# Designing a minibinder against SlyA

The surface that this binder covered on SlyA, a transcriptional regulator from Lachnospiraceae, was mostly helical. It combined exposed leucine, isoleucine and valine side chains with several charged residues and a histidine at the point where a helix gave way to a loop.

Target sequence: MQDTNNQNAPLELGRLIHILSCKMKCQNDCYTILEDSDLTPVQQQLLKFILLESAHKPIFQRDIEEAFQIRRSTVTGIIKLIEQKGYITRTSVESDARLKQLVPTEKAEALRPRIVEHIKKCEAALSAGIPDDKLHVCREVLCQMLDNLAASKCNCTDNKKEA

The starting design was a helical minibinder of 75 residues: SGDDEEDEEEYVRLAARAGIPESYARSFFRKLNRLAREGRIEELRDALLLASYSRDEHFPAIRALARYLARVLAQ

This is the structural model for those sequences.
């Protein structure tokens, strides 16, 4: 009797990682920080971006335009609304008064724990039913795969900006 | 020895490649290093969690920082 070669064929790692990434992205995109109607879901995503990035770098309107691939006039409108509702302020940079840094207010800073709580819930769901020793090995393997890809010269961080 | 100065400079270099200004990178490194050395583990974990969810280009710097802090906590 011939062995069936298609019964337990292992799934390709790259495909598994891609599917996991897609499912996690959908889950995170459905998350809203605010349980009211003051901001649309896309406006809340921009606020979340500002909160996450501003912890370790200055944030400008250009950063949002680049990250979300949306038009400057649209970003300007959303920033004005978020500022009007008290979530951010725009402050001039001393080295260049034309640059306006987007700075979260205390009202917005108070939302960071909600973001942490959501992330922890997602991580708990992802790891449910998996023993800690297997999760530890999984993290090591995923990190090794990242190192392998970096060694293959797939450079997605090229600083040269050509049109 | 792998002292704090060498690890701080590695983080600052990686952060600079991601467009993070040196002063912000040093401030963040020193904040998290202080949390680790003071045993404020939950605050440290939350800060790393938030940073790891920033833009993808920041991840190499955050990973290096997390690895350093894991060594600090193991001492």
């Amino acid at each position: 009797m011939q062995d069936t070669n298609n019964q337990n064929a292992p799934l390709e790692l790259g495909r598994l990682i891609h599917i996991l990434s897609c499912k996690m992205k959908c889950q995170n995109d459905c998350y809203t920080i605010l349980e009211d109607s003051d901001l649309t879901p896309v406006q809340q995503q921009l606020l979340k971006f500002i909160l996450l990035e501003s912890a370790h770098k200055p944030i400008f309107q250009r950063d949002i335009e680049e990250a979300f691939q949306i038009r400057r006039s649209t970003v300007t409108g959303i920033i004005k609304l978020i500022e009007q509702k008290g979530y951010i302020t725009r402050t001039s940079v001393e080295s260049d008064a034309r640059l306006k840094q987007l700075v979260p207010t205390e009202k917005a800073e108070a939302l960071r724990p909600r973001i942490v709580e959501h992330i922890k819930k997602c991580e708990a769901a992802l790891s449910a039913g998996i023993p800690d020793d297997k999760l530890h090995v999984c993290r090591e393997v995923l990190c090794q795969m990242l190192d392998n890809l970096a060694a293959s010269k797939c450079n997605c961080t090229d600083n040269k900006k050509e049109a | 020895s792998g002292d704090d100065e060498e690890d701080e400079e590695e983080y600052v270099r990686l952060a600079a490649r991601a467009g993070i200004p040196e002063s912000y990178a040093r401030s963040f490194f020193r904040k998290l290093n202080r949390l680790a050395r003071e045993g404020r583990i939950e605050e440290l974990r939350d800060a790393l969690l938030l940073a790891s969810y920033s833009r993808d280009e920041h991840f190499p710097a955050i990973r290096a920082l997390a690895r350093y802090l894991a060594r600090v906590l193991a001492q």

All structures here were predicted, and each mutation's effect came from comparing computed interfaces, with nothing measured in the lab. Each variant was a single mutation of the template, meaning the best design up to that point.

1. With methionine in place of Asp46, in the binder's third helix, predicted binding was essentially unchanged. The aspartate had rested against the target's Val116 and formed a salt bridge with its Lys120. Methionine kept only the valine contact, which suggested that the salt bridge was dispensable. The starting design remained the template.

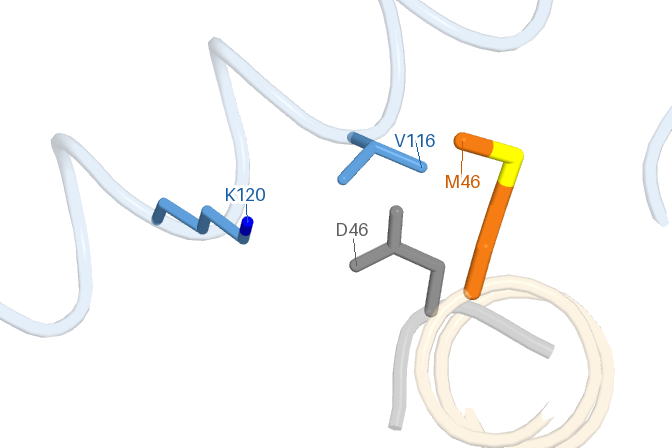
Methionine in place of Asp46 near the target's Val116 and Lys120, with the old side chain gray, the new one orange and target residues blue. Dashes in these pictures mark polar contacts in a single prediction; some don't hold up in repeat predictions, and the text doesn't count them.

2. Histidine in place of Arg17, in the first helix, left computed binding about level. Neither side chain made a steady contact with SlyA, and the mutation was not kept.

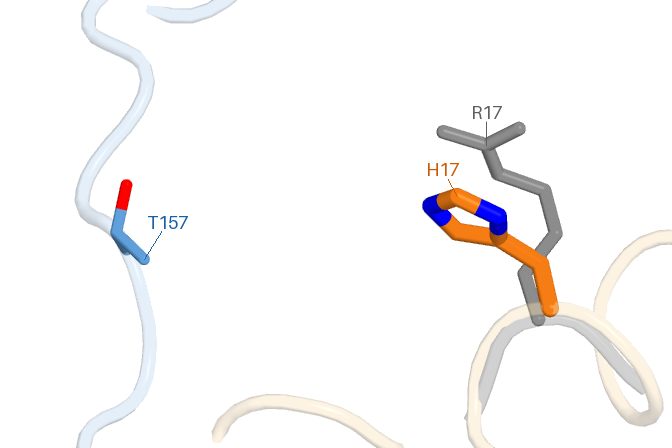
Histidine in place of Arg17, shown with the target's Thr157.

3. Glutamate in place of Leu49, in the third helix, was predicted to impair binding severely. Leucine had lain against the target's Ile119 and Lys120, whereas the variant could not be placed reliably on SlyA. A carboxylate was probably a poor partner for the nonpolar isoleucine, even with a lysine nearby.

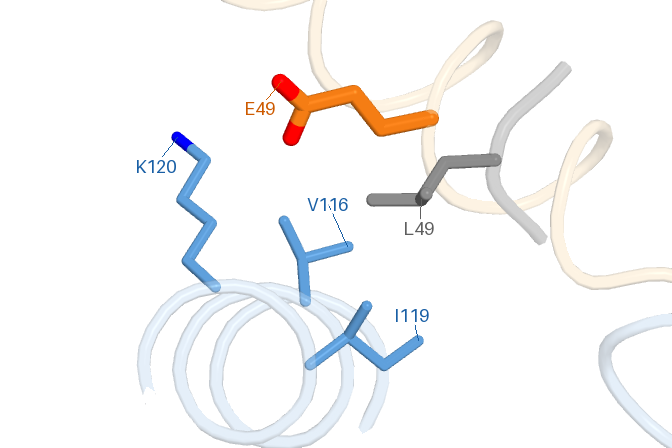
Glutamate in place of Leu49, beside the target's Val116, Ile119 and Lys120.

4. Computed binding went down with methionine in place of Leu50, one step along the same helix. Leucine had nestled among the target's Leu52, Ile115 and Val116. The variant's position on SlyA was uncertain, but since methionine is also nonpolar, its longer, more flexible shape may have been the problem.

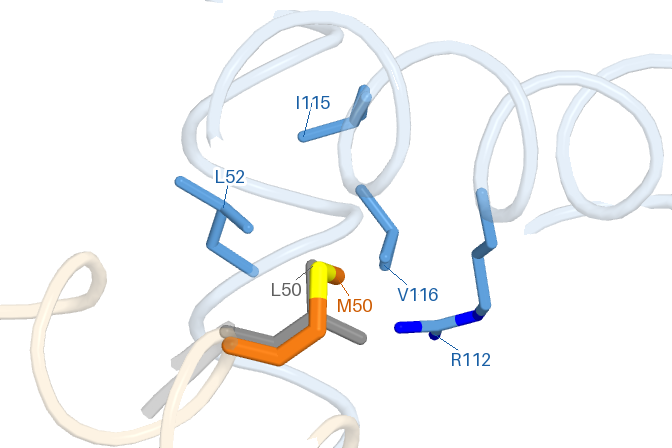
Methionine in place of Leu50, with the target's Leu52, Arg112, Ile115 and Val116.

5. The variant with tyrosine in place of Pro21 was far inferior by the score. This proline, in the loop before the binder's second helix, had touched the target's Pro58. With tyrosine, no dependable arrangement of the complex emerged, perhaps because the large ring was hard to accommodate against the target's loop.

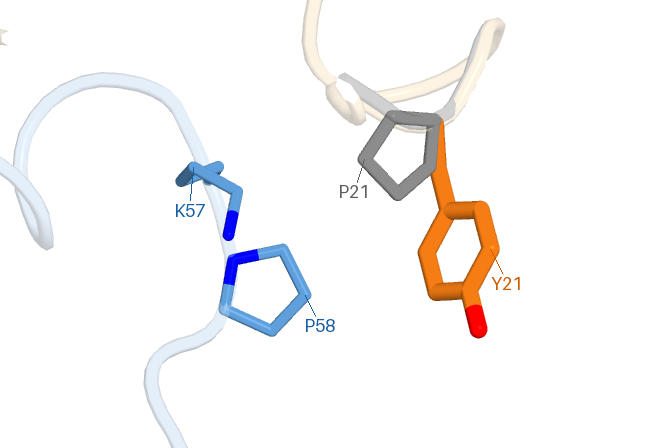
Tyrosine in place of Pro21, overlaid on the template's pose near the target's Lys57 and Pro58.

6. Histidine in place of Tyr68, in the fourth helix, made no appreciable difference to predicted binding. Neither residue engaged the target consistently. Elsewhere, the binder's Arg63 lost its hydrogen bond to the backbone of the target's Cys143, at no evident cost.

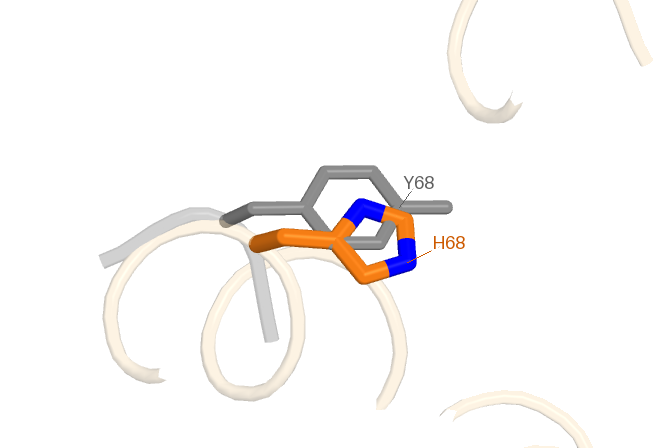
Histidine in place of Tyr68, with no target residue near enough to draw.

7. With isoleucine in place of Pro21, computed binding held steady. Isoleucine leaned on the target's Lys57 where proline had met Pro58. Set beside the tyrosine result, this suggested that the loop did not strictly need proline and could take a modest aliphatic side chain. The template stayed the same.

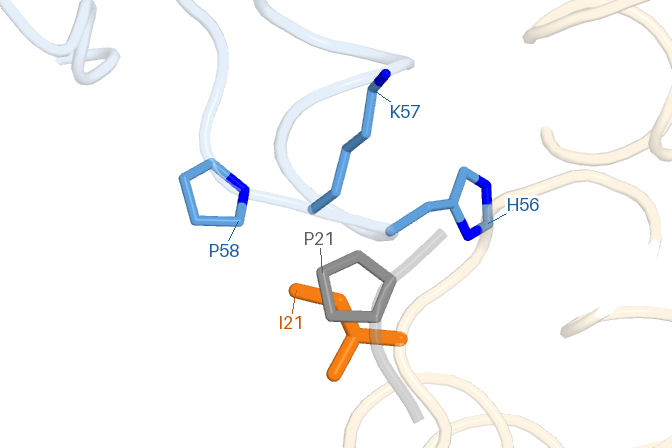
Isoleucine in place of Pro21, alongside the target's His56, Lys57 and Pro58.

8. Predicted binding was sharply reduced by aspartate in place of Ser54, in the loop after the third helix. Serine had hydrogen bonded to the target's His56, and the variant had no trustworthy docked position. One possible cause was the arrival of a larger, negatively charged group near the target's Glu53.

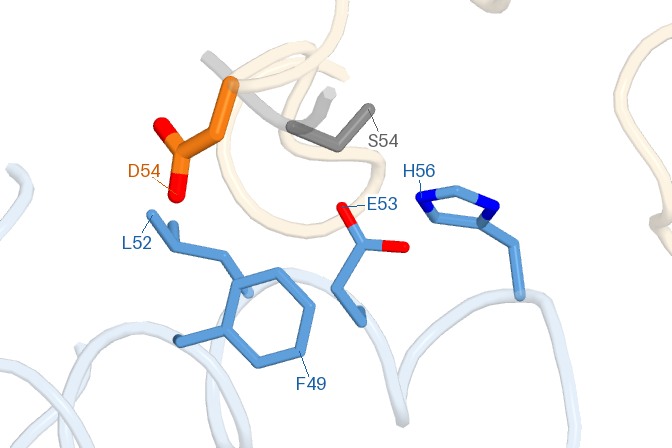
Aspartate in place of Ser54, overlaid on the template's pose with the target's Phe49, Leu52, Glu53 and His56.

9. Isoleucine in place of Arg63, in the fourth helix, was inferior by the score. Arginine had pressed against the target's Cys143, hydrogen bonded to its backbone and formed a salt bridge with Asp147. The modelled complex was too uncertain to show whether those lost interactions or isoleucine's shape mattered more.

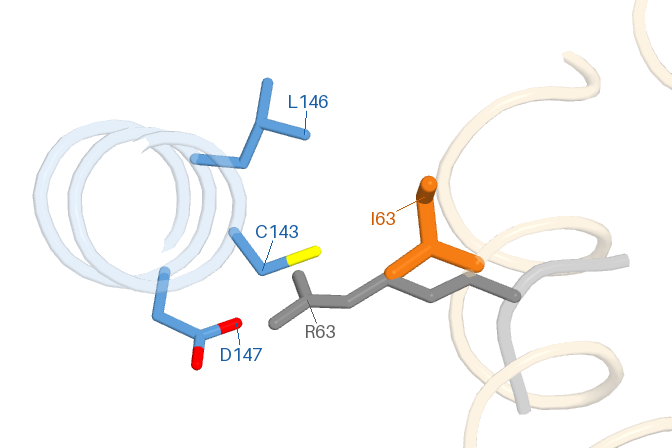
Isoleucine in place of Arg63, near the target's Cys143, Leu146 and Asp147.

10. Histidine in place of Leu50 left predicted binding much as it was. The ring retained the contacts with the target's Leu52, Ile115 and Val116, and also touched and hydrogen bonded to Arg112. Losses elsewhere, including the hydrogen bond from the binder's Ser54 to the target's His56, may have offset that gain. The template kept leucine.

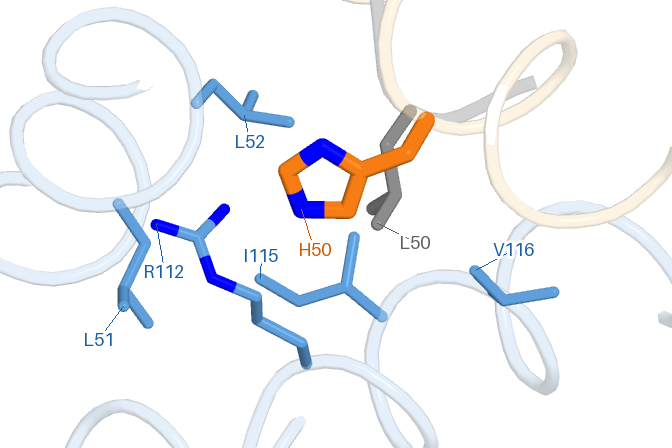
Histidine in place of Leu50, among the target's Leu52, Arg112, Ile115 and Val116.

11. With isoleucine in place of Leu49, computed binding went up, and this variant became the template. Both isomers met the target's Ile119 and Lys120, so the contacts alone did not explain the gain. Branching closer to the backbone may have given a snugger fit while preserving the nonpolar character that glutamate lacked.

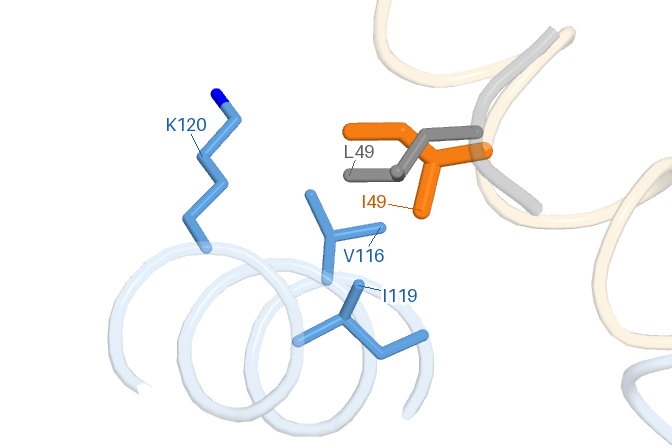
Isoleucine in place of Leu49, beside the target's Val116, Ile119 and Lys120.

12. Glutamate in place of the binder's Asp56 was predicted to improve binding, and it was carried forward with Ile49. Neither acid had a steady partner on SlyA, leaving no direct explanation at the interface. Glutamate generally favors helices more than aspartate does, so an effect on the fourth helix, where it sat, was conceivable.

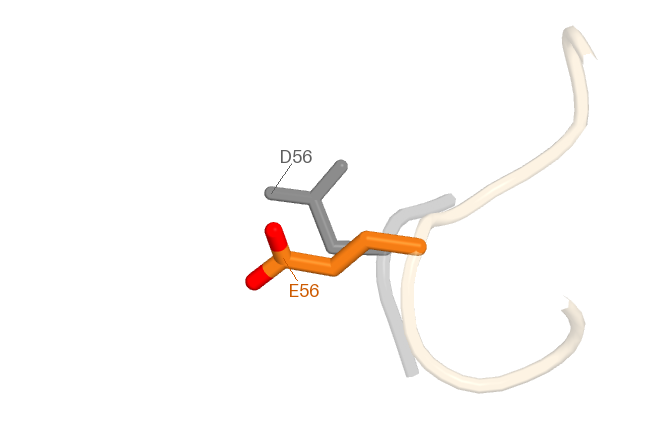
Glutamate in place of Asp56, with no target residue near enough to draw.

13. Glycine in place of Leu50 reduced predicted binding. In this template, leucine reached the target's Leu52, Arg112, Ile115 and Val116, while glycine only grazed Leu52. Removing the side chain probably left that patch uncovered and may also have loosened the helix.

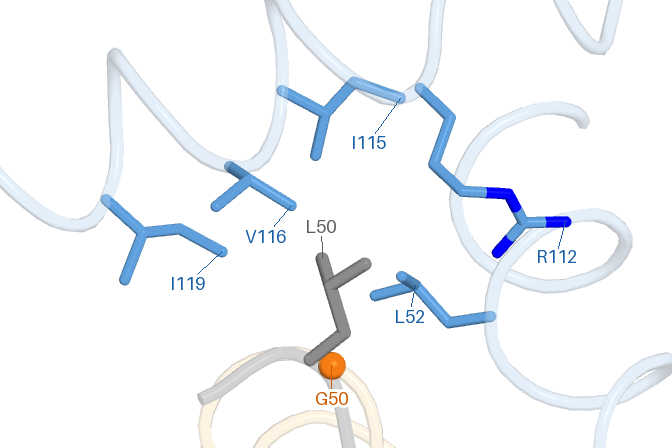
Glycine in place of Leu50, facing the target's Leu52, Arg112, Ile115 and Val116.

14. Histidine in place of Arg55, in the loop between the third and fourth helices, was superior by the score and joined the template. Arginine had contacted the target's Phe49 and Glu53, but held its positive charge close to that of Lys57. Histidine gave up Phe49, kept the backbone hydrogen bond to Glu53, gained further hydrogen bonding to that residue and settled against Lys57. A mostly neutral ring plausibly relieved the repulsion while still suiting the glutamate.

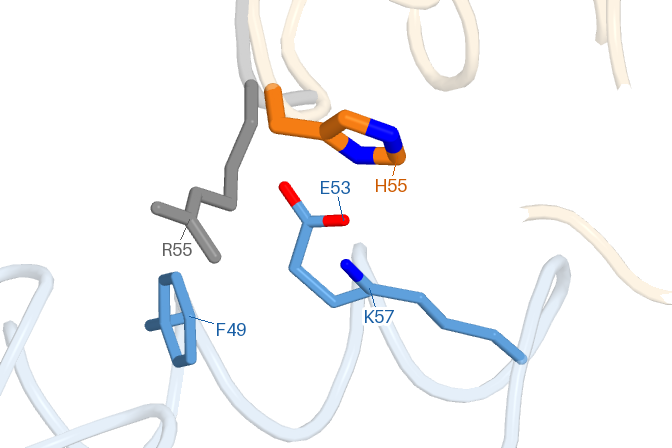
Histidine in place of Arg55, with the target's Phe49, Glu53 and Lys57.

15. Computed binding went down steeply with valine in place of Phe28, in the second helix. Phenylalanine had lain against the target's His56, whereas valine merely brushed that residue and Ala55. The binder's His55 also lost packing and some hydrogen bonding with the target's Glu53, hinting that the large ring helped to position neighboring parts of the interface.

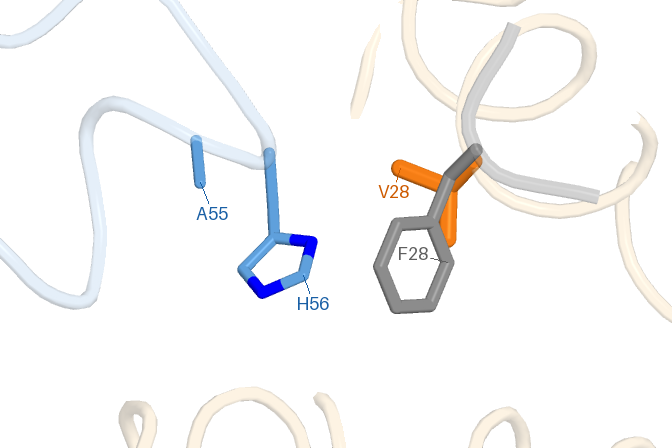
Valine in place of Phe28, near the target's Ala55 and His56.

16. Leucine in place of Arg63 was about equal by the score and was not adopted. It preserved the contact with the target's Cys143 but dropped the salt bridge to Asp147, so that charge pair appeared unnecessary. Isoleucine's poorer showing may therefore have reflected its branching next to the backbone, although it was tested on an earlier template.

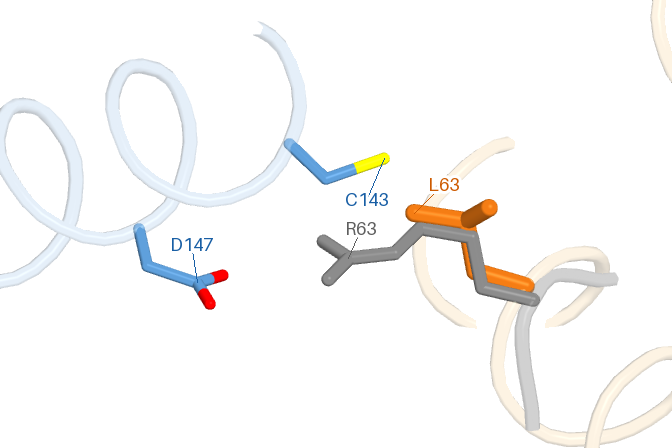
Leucine in place of Arg63, next to the target's Cys143 and Asp147.

The best design carried isoleucine in place of Leu49, histidine in place of Arg55 and glutamate in place of Asp56. Its predicted binding was greatly improved over the start, and its interface was modelled with confidence.

Final sequence: SGDDEEDEEEYVRLAARAGIPESYARSFFRKLNRLAREGRIEELRDALILASYSHEEHFPAIRALARYLARVLAQ

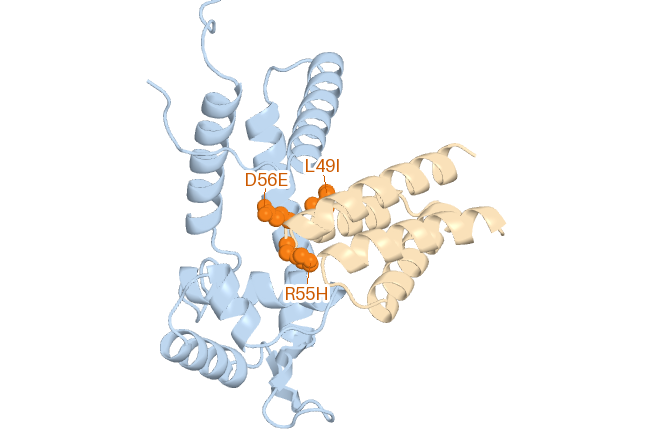
The final complex, with SlyA pale blue, the binder pale orange and the side chains that differ from the start as orange spheres.

Against this target, the predictions favored a binder whose third helix covered the nonpolar patch with well-fitting side chains. Isoleucine did best at binder position 49, against the target's Ile119 and Lys120, and leucine or histidine served at position 50, against its Leu52, Ile115 and Val116. Along the target's stretch from Glu53 to Pro58, the preferred binder residues were a large aromatic at 28, a small hydrogen-bonding serine at 54, histidine over arginine at 55, and proline or isoleucine at 21. Glutamate was favored at binder position 56 despite making no steady contact, while the salt bridges from positions 46 and 63 could each be given up when packing remained. The choices predicted to impair binding, and so the ones to avoid, were negative charge at 49 or 54, methionine or glycine at 50, a bulky tyrosine at 21, a short valine at 28 and isoleucine at 63.